Mutating a nanobody against a bacterial DUF6922 domain-containing protein

The target, a DUF6922 domain-containing protein or one domain of it: MEFNKNLFWDVQVETLDLEKHARFIIERVVSRGNRQDWQLLKRVYGKERIRDEAVRIRSLDKKTVSFLSVYLGLEKAEFRCCS

The starting nanobody, numbered sequentially and not by an antibody scheme: QVQLQESGGGLVAAGGSLRLSCAASGNISLNNALGWYRQAPGKERELVASILGAAYTKYADSVKGRFTISRDNAKNTVYLAMASLKPEDTAVYYCAARTRLRFFTPLTTPGEADYWGQGTQVTVSS

Predicted complex (target, then binder):
């Protein structure tokens, strides 16, 4: 199981660092990934790390915020994109 | 620089269980793929189980359902829990690490690993 390589068309994947680029990877997957990409993201980072990064993302569309709000058990106002 | 030290090998009866540990030192993080390989006499070294990140795992078909790989980031340690052991599982077990990312995948072939432990013998008696 691998992330859809089309998610990262604009970068050389071998240069991505799971720690340093966590917010970028998480944002890309939750905004543009399919169900399989989402399942993989949860395995790579875990719910706690996804929560910590997602609330700090500057810009997320309404559909993505609604999805994450339910998944993480957070109010929309807790997301930087929406407060 | 990564150093890997295995422990927990030994002699066990068929149907028994063992837990291997691999203590890692140096610069190990979530971006490292970690894994267990094994080599029986006269055989090529083969993947047993690998993990990338928190829980992205891969298992050889021969061990699925019997073996579980896990990691403890606080202790910088990777484990292989082995259950329902068979004589065919007899081998030297090696811990391995890849520090380079390669499209977010766990370890597969031995050539992907950058660092290896010394190995620990597991012997399963019939």
């Amino acid at each position: 199981m691998e992330f859809n390589k089309n998610l990262f068309w604009d970068v050389q994947v071998e240069t991505l660092d799971l720690e340093k680029h966590a917010r970028f990877i998480i944002e890309r997957v939750v905004s543009r990934g399919n169900r399989q990409d989402w399942q993989l993201l949860k395995r790579v980072y875990g719910k706690e790390r996804i929560r910590d990064e997602a609330v700090r993302i500057r810009s997320l569309d309404k559909k993505t915020v609604s999805f994450l709000s339910v998944y993480l058990g957070l109010e929309k106002a807790e997301f930087r994109c929406c407060s | 620089q990564v150093q890997l030290q295995e422990s927990g090998g030994g002699l066990v009866a068929a149907g028994g269980s063992l837990r291997l540990s691999c203590a890692a030192s140096g610069n190990i993080s979530l971006n490292n793929a970690l894994g267990w390989y094994r080599q029986a006499p006269g055989k090529e070294r083969e993947l047993v189980a690998s993990i990338l990140g928190a829980a992205y795992t891969k298992y050889a078909d021969s061990v699925k359902g019997r073996f579980t790989i896990s990691r403890d980031n606080a202790k910088n340690t990777v484990y292989l829990a082995m259950a329902s052991l068979k004589p065919e599982d007899t081998a030297v077990y090696y811990c391995a690490a890849r520090t380079r990312l390669r499209f977010f995948t766990p370890l597969t072939t031995p050539g992907e690993a950058d660092y290896w432990g010394q190995g620990t013998q597991v012997t399963v008696s019939s």

All structures and binding outcomes here are computed predictions, untested by experiment.

The first design, Ser29Asn/Leu101Arg, has improved predicted binding over the start. In CDR1, Asn29 rests against target Glu19, which serine only grazed. In CDR3, Leu101 lay against target Leu16 and Leu18, whereas Arg101 forms a salt bridge with Asp17 and a hydrogen bond to the Leu16 backbone. A positive charge plausibly suits this acidic loop, though either mutation could supply the gain. This design becomes the incumbent, the best so far and the base for further mutations.

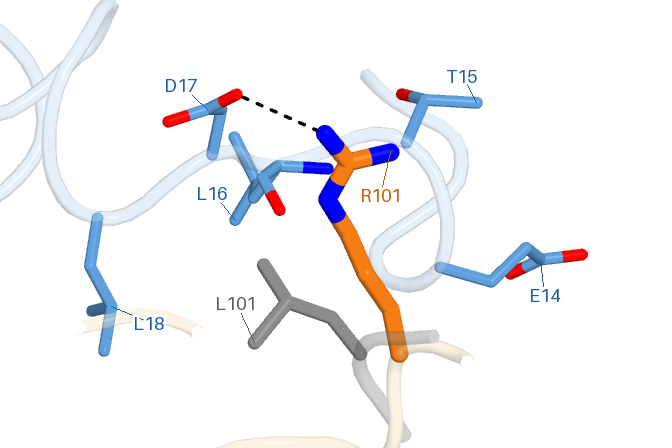
Leu101Arg beside target residues Glu14 to Leu18, with the old side chain gray, the new one orange and the target blue. The close-ups each come from a single predicted structure, whose polar contacts are dashed; the text goes by what most predictions agree on, which may be fewer bonds.

With Tyr56Thr, predicted binding suffers badly. In CDR2, Tyr56 hydrogen-bonds to the backbone of target Met1 and lies against Met1, Leu40 and Arg43. With threonine, the nanobody cannot be placed reliably, perhaps because so short a side chain cannot span that surface.

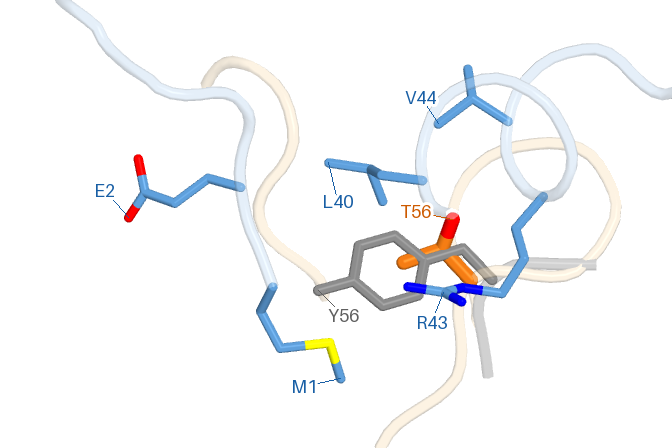
Tyr56Thr near target Met1, Leu40 and Arg43.

The prediction for Leu30Gly/Gly53Phe/Phe104Met is greatly impaired binding. In the incumbent, Leu30 touches target Leu18, Glu19 and Tyr45, Gly53 brushes Val44, and Phe104 sits among the hydrophobic Phe3, Leu16, Leu18 and Ile25. The variant has no dependable structure on the target, so lost packing and crowding at position 53 are only possible causes.

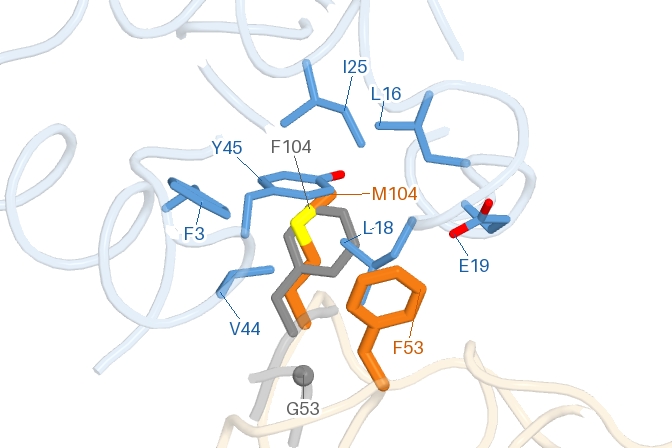
Phe104Met and Gly53Phe with target Phe3, Leu16, Leu18, Ile25 and Val44.

For Leu30Val/Thr105Ile, the computed change in binding is a large decrease, and no clear binding mode emerges. Valine may fall short of the target residues that Leu30 reaches, while isoleucine removes a hydroxyl where Thr105 meets the acidic target Glu2. The two effects cannot be separated.

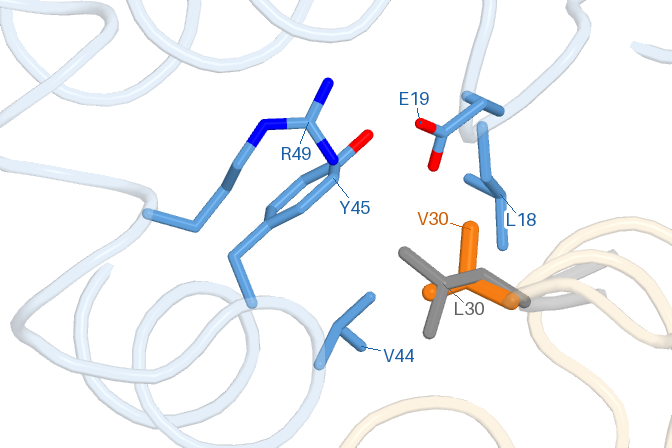
Leu30Val near target Leu18, Glu19 and Tyr45.

The Tyr56Gln design is predicted to engage the target less strongly than the incumbent does. Glutamine keeps the hydrogen bond to target Met1 and the contact with Leu40, and adds a backbone hydrogen bond with Arg43. However, it no longer packs against Met1 or Arg43, which suggests that tyrosine's broad ring matters beyond its hydrogen bond.

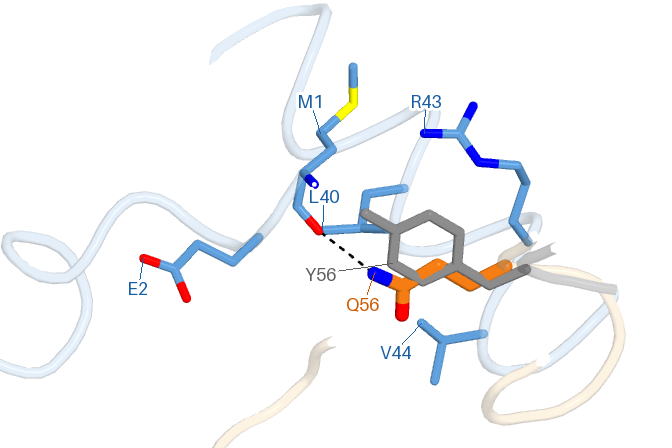
Tyr56Gln near target Met1, Leu40 and Arg43.

In modelled binding, the Gly53Arg/Phe104Ile design is severely impaired, and its position on the target is uncertain. Arginine puts a long, charged chain where glycine just reached target Val44. Isoleucine remains hydrophobic but may cover target Phe3, Leu16, Leu18 and Ile25 less well than a flat ring.

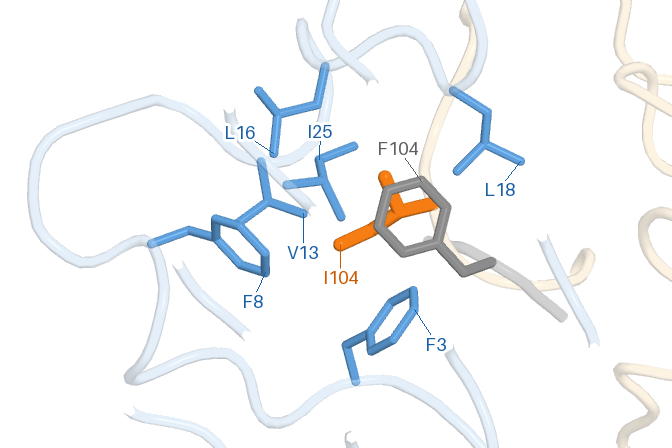
Phe104Ile among target Phe3, Leu16, Leu18 and Ile25.

With Ala54Phe, predicted binding suffers. This CDR2 residue keeps its backbone hydrogen bond with target Val44 and gains contacts with Tyr45 and Arg49. Meanwhile, binder Asn29 loses target Glu19, and binder Leu30 loses both its hydrogen bond to Glu19 and its contact with Tyr45. The ring seems to win its place at CDR1's expense.

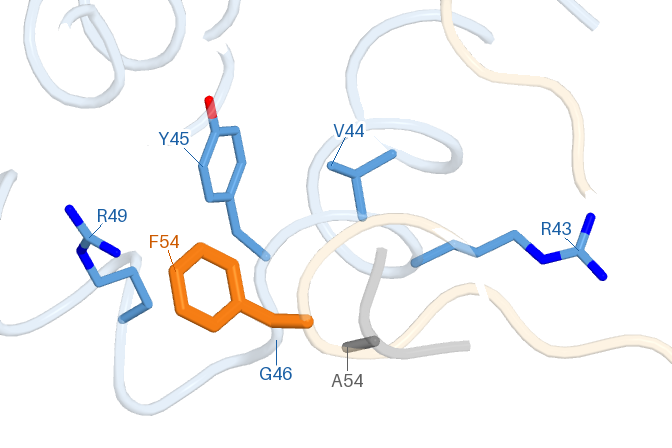
Ala54Phe beside target Val44, Tyr45 and Arg49.

Modelling Ala54Glu/Tyr56Gln/Phe103Leu gives impaired binding, with no trustworthy placement. Tyr56Gln is already unfavorable alone. The other mutations add a charge beside target Val44 and remove a CDR3 ring that touches target Phe3, Lys5, Phe8 and Val13, but their shares in the result are unknown.

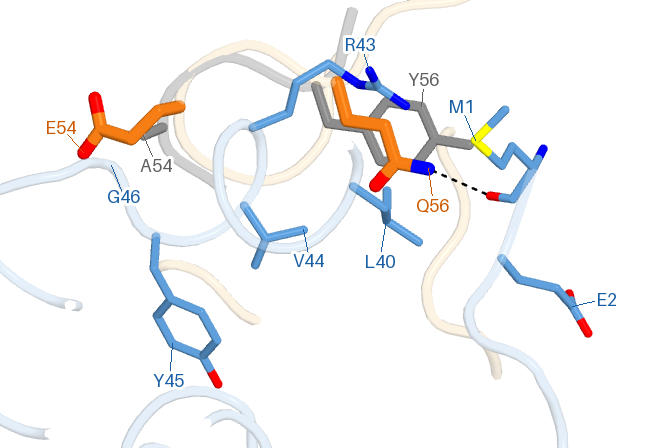
Tyr56Gln and Ala54Glu with target Met1, Leu40, Arg43 and Val44.

For Ala54Val, the computed change in binding is an increase. Alanine offered only a backbone hydrogen bond with target Val44. Valine keeps it, adds another with Arg43, and nestles against Val44 and Tyr45. A compact hydrophobic side chain apparently fills this space without the disturbance that phenylalanine brings. Val54 joins the incumbent.

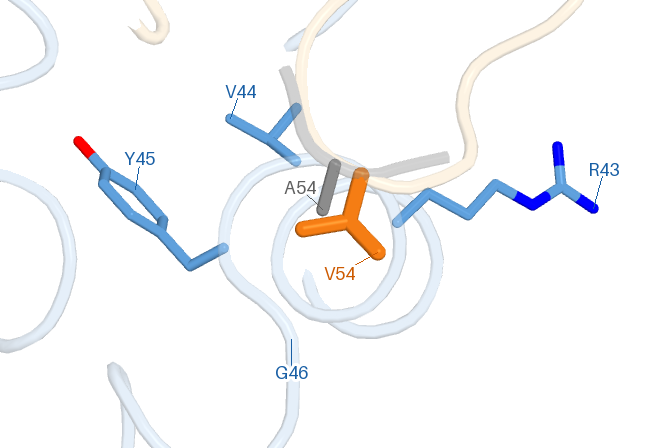
Ala54Val beside target Arg43, Val44, Tyr45 and Gly46.

The Gly53Asn/Arg101Asn/Pro106His design is expected to engage the target far less strongly than the incumbent, and its docking is unresolved. Neutral Asn101 cannot keep the salt bridge to target Asp17, and Asn53 adds bulk near target Arg43 and Val44. Binder Pro106 has no lasting target contact, though replacing it could alter the shape of CDR3.

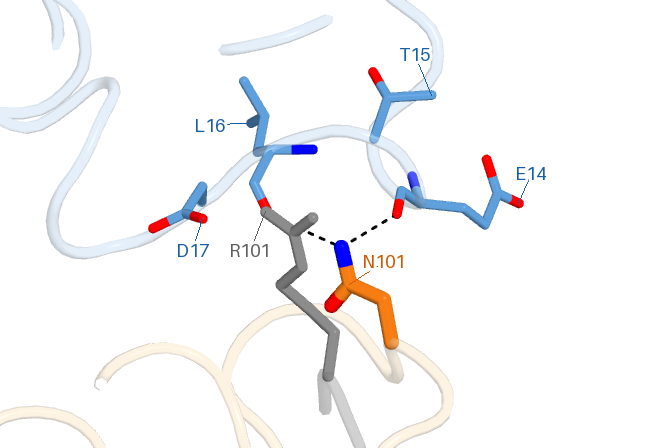
Arg101Asn near target Glu14, Thr15, Leu16 and Asp17.

In predicted binding, the Leu52Tyr/Tyr56Phe/Thr105Gln design is heavily impaired. The original residues touch target Leu18, Leu40 and Glu2, respectively. The mutations add a polar ring at 52, remove a hydroxyl at 56 and lengthen 105, but without a reliable complex, contacts cannot show which matters.

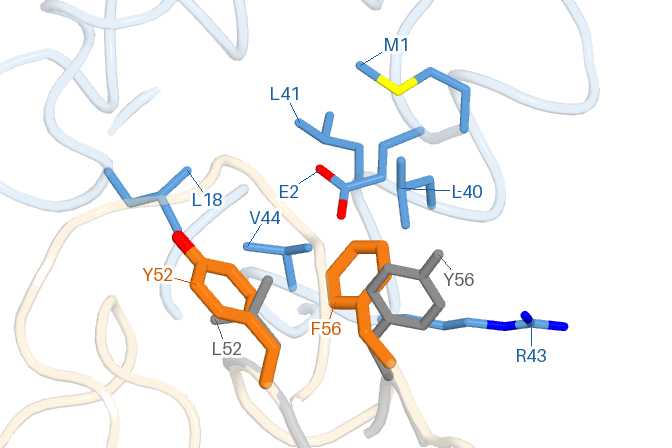
Tyr56Phe and Leu52Tyr, laid onto the earlier design's pose, with target Met1, Leu18, Leu40 and Val44.

With Leu30Phe/Gly53Phe, computed binding suffers greatly, and the nanobody finds no convincing fit. Leu30 already sits against target Leu18, Glu19 and Tyr45, and Gly53 skims Arg43 and Val44, so there may be too little room for one or both rings.

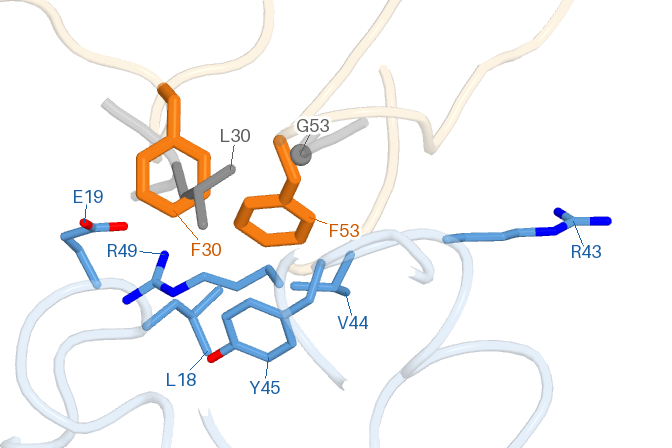
Leu30Phe and Gly53Phe with target Leu18, Glu19, Val44 and Tyr45.

The prediction for Leu30Ile/Tyr56Leu is impaired binding. Ile30 keeps leucine's packing partners but drops the backbone hydrogen bond to target Glu19. Leu56 touches target Arg43 as well as Leu40. Elsewhere, binder Asn29 loses target Glu19 and binder Phe104 loses target Ile25, hinting that modest changes of shape can shift the wider interface.

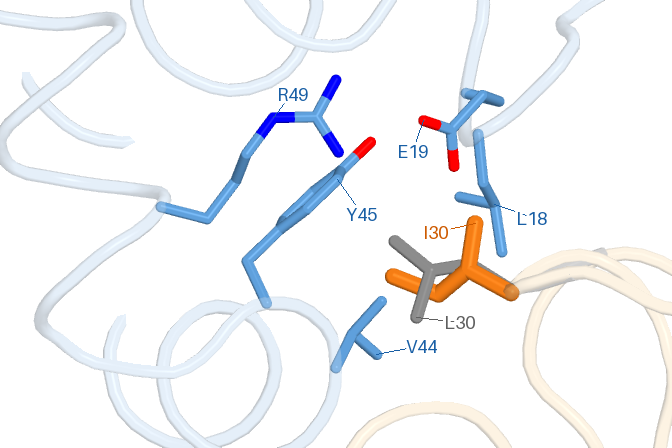
Leu30Ile near target Leu18, Glu19 and Tyr45.

For Leu52Phe/Ala55Ser/Phe103Ser, the modelled change in binding is an increase. Phe52 reaches target Val44 in addition to Leu18, and Ser55 retains the backbone hydrogen bond with target Arg43. Ser103 gives up target Val13 and Leu16 and only grazes Glu2. Binder Arg101 trades its Asp17 salt bridge for a hydrogen bond to the target's Val13 backbone and contact with Leu18. Binder Val54 gains target Gly46, while Phe104 loses target Ile25. Wider hydrophobic coverage by Phe52 may help, but no mutation is isolated. All three pass into the incumbent.

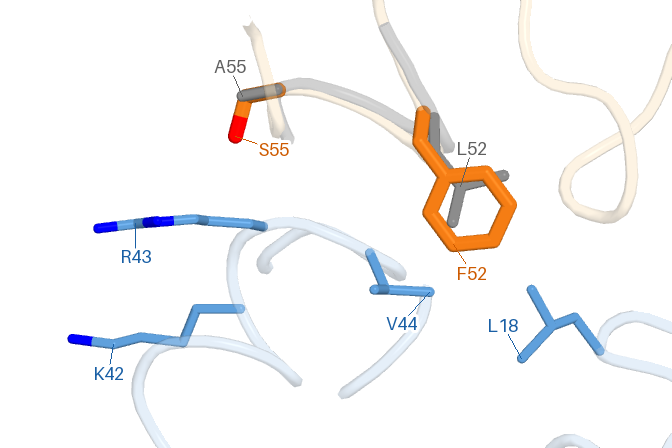
Leu52Phe and Ala55Ser with target Leu18, Lys42, Arg43 and Val44.

The Leu30Arg/Arg101Phe design is predicted to hold the target far less strongly than the incumbent. Arg30 makes no stable contact where leucine met target Leu18, Glu19 and Tyr45. Phe101 lies against target Val13, Leu16 and Leu18, but its ring cannot replace arginine's hydrogen bonds to the Val13 and Leu16 backbone. Binder Asn31 also loses target Asp17, and binder Phe104 gains target Phe8 but loses its hydrogen bond to Glu2. The added hydrophobic contact seems a poor exchange.

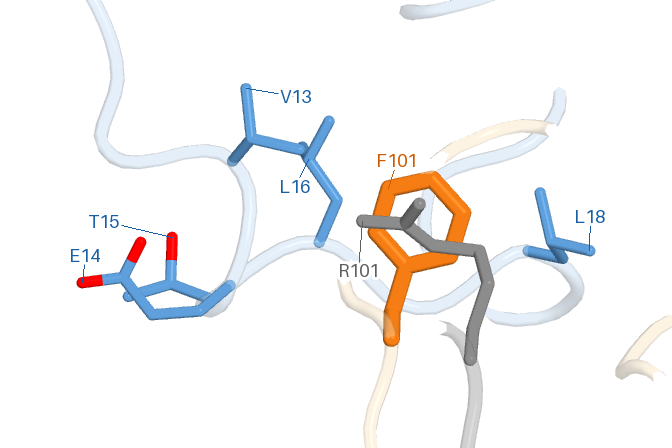
Arg101Phe near target Val13, Leu16 and Leu18.

In computed binding, the Asn31Lys/Val54Gln/Phe104Trp design is severely impaired. Lys31 forms a salt bridge with target Asp17 in place of asparagine's hydrogen bonds to Asp17 and Leu18. Gln54 keeps its backbone bonds but stops packing against target Val44 and Gly46, and Trp104 gains target Leu16 while losing Glu2. Although binder Ser55 adds a hydrogen bond to target Arg43, Arg101 loses its hold on target Val13, Leu16 and Leu18. The larger side chains may disrupt a close fit.

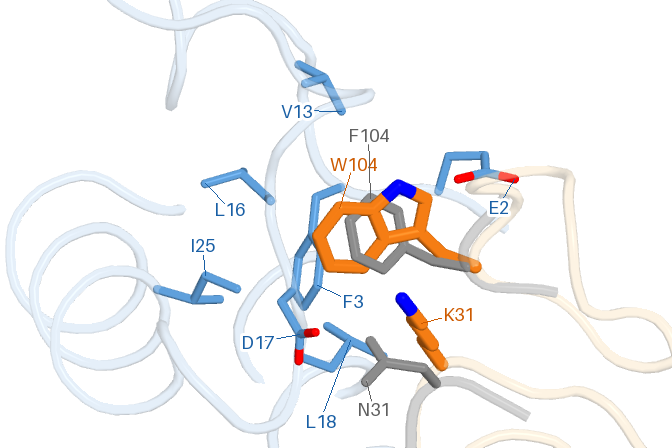
Phe104Trp and Asn31Lys with target Glu2, Phe3, Leu16, Asp17 and Leu18.

The best design overall carries Ser29Asn/Leu52Phe/Ala54Val/Ala55Ser/Leu101Arg/Phe103Ser. Its interface is modelled with confidence, and its predicted binding is far better than that of the starting nanobody.

Its sequence: QVQLQESGGGLVAAGGSLRLSCAASGNINLNNALGWYRQAPGKERELVASIFGVSYTKYADSVKGRFTISRDNAKNTVYLAMASLKPEDTAVYYCAARTRRRSFTPLTTPGEADYWGQGTQVTVSS

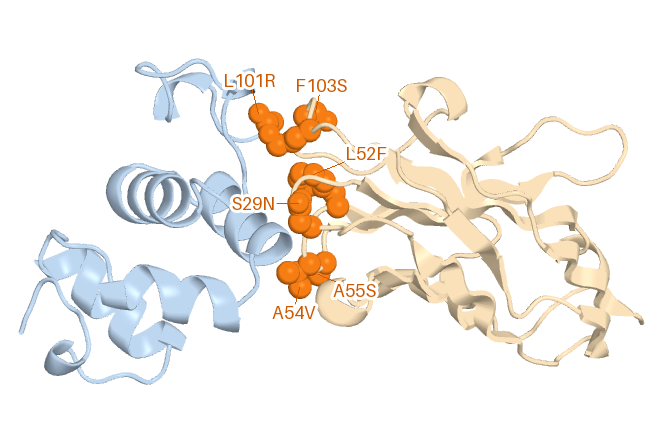
The final complex, with the target pale blue, the nanobody pale orange and side chains that differ from the start as orange spheres.

The predictions favor a binder that surrounds target Leu18 and pairs with the backbone of target Arg43 and Val44. The clearest evidence, from single mutations, is in CDR2. Position 54 does better with compact valine than with alanine or phenylalanine, and position 56 does better with tyrosine, spanning target Met1, Leu40 and Arg43, than with threonine or glutamine.

The other preferences come from combined mutations and are less certain. They point to hydrophobic Leu30, Phe52 and Phe104 around target Leu18, with Asn31 and Arg101 donating hydrogen bonds along the target's Val13 to Leu18 stretch. Asn29, Ser55 and Thr105 add supporting contacts, and position 103 need not be aromatic. The predictions argue against replacing Gly53, Leu30 or Phe104, since every design that does so fares worse, and against bulky side chains that gain a local contact while costing neighboring loops their hydrogen bonds.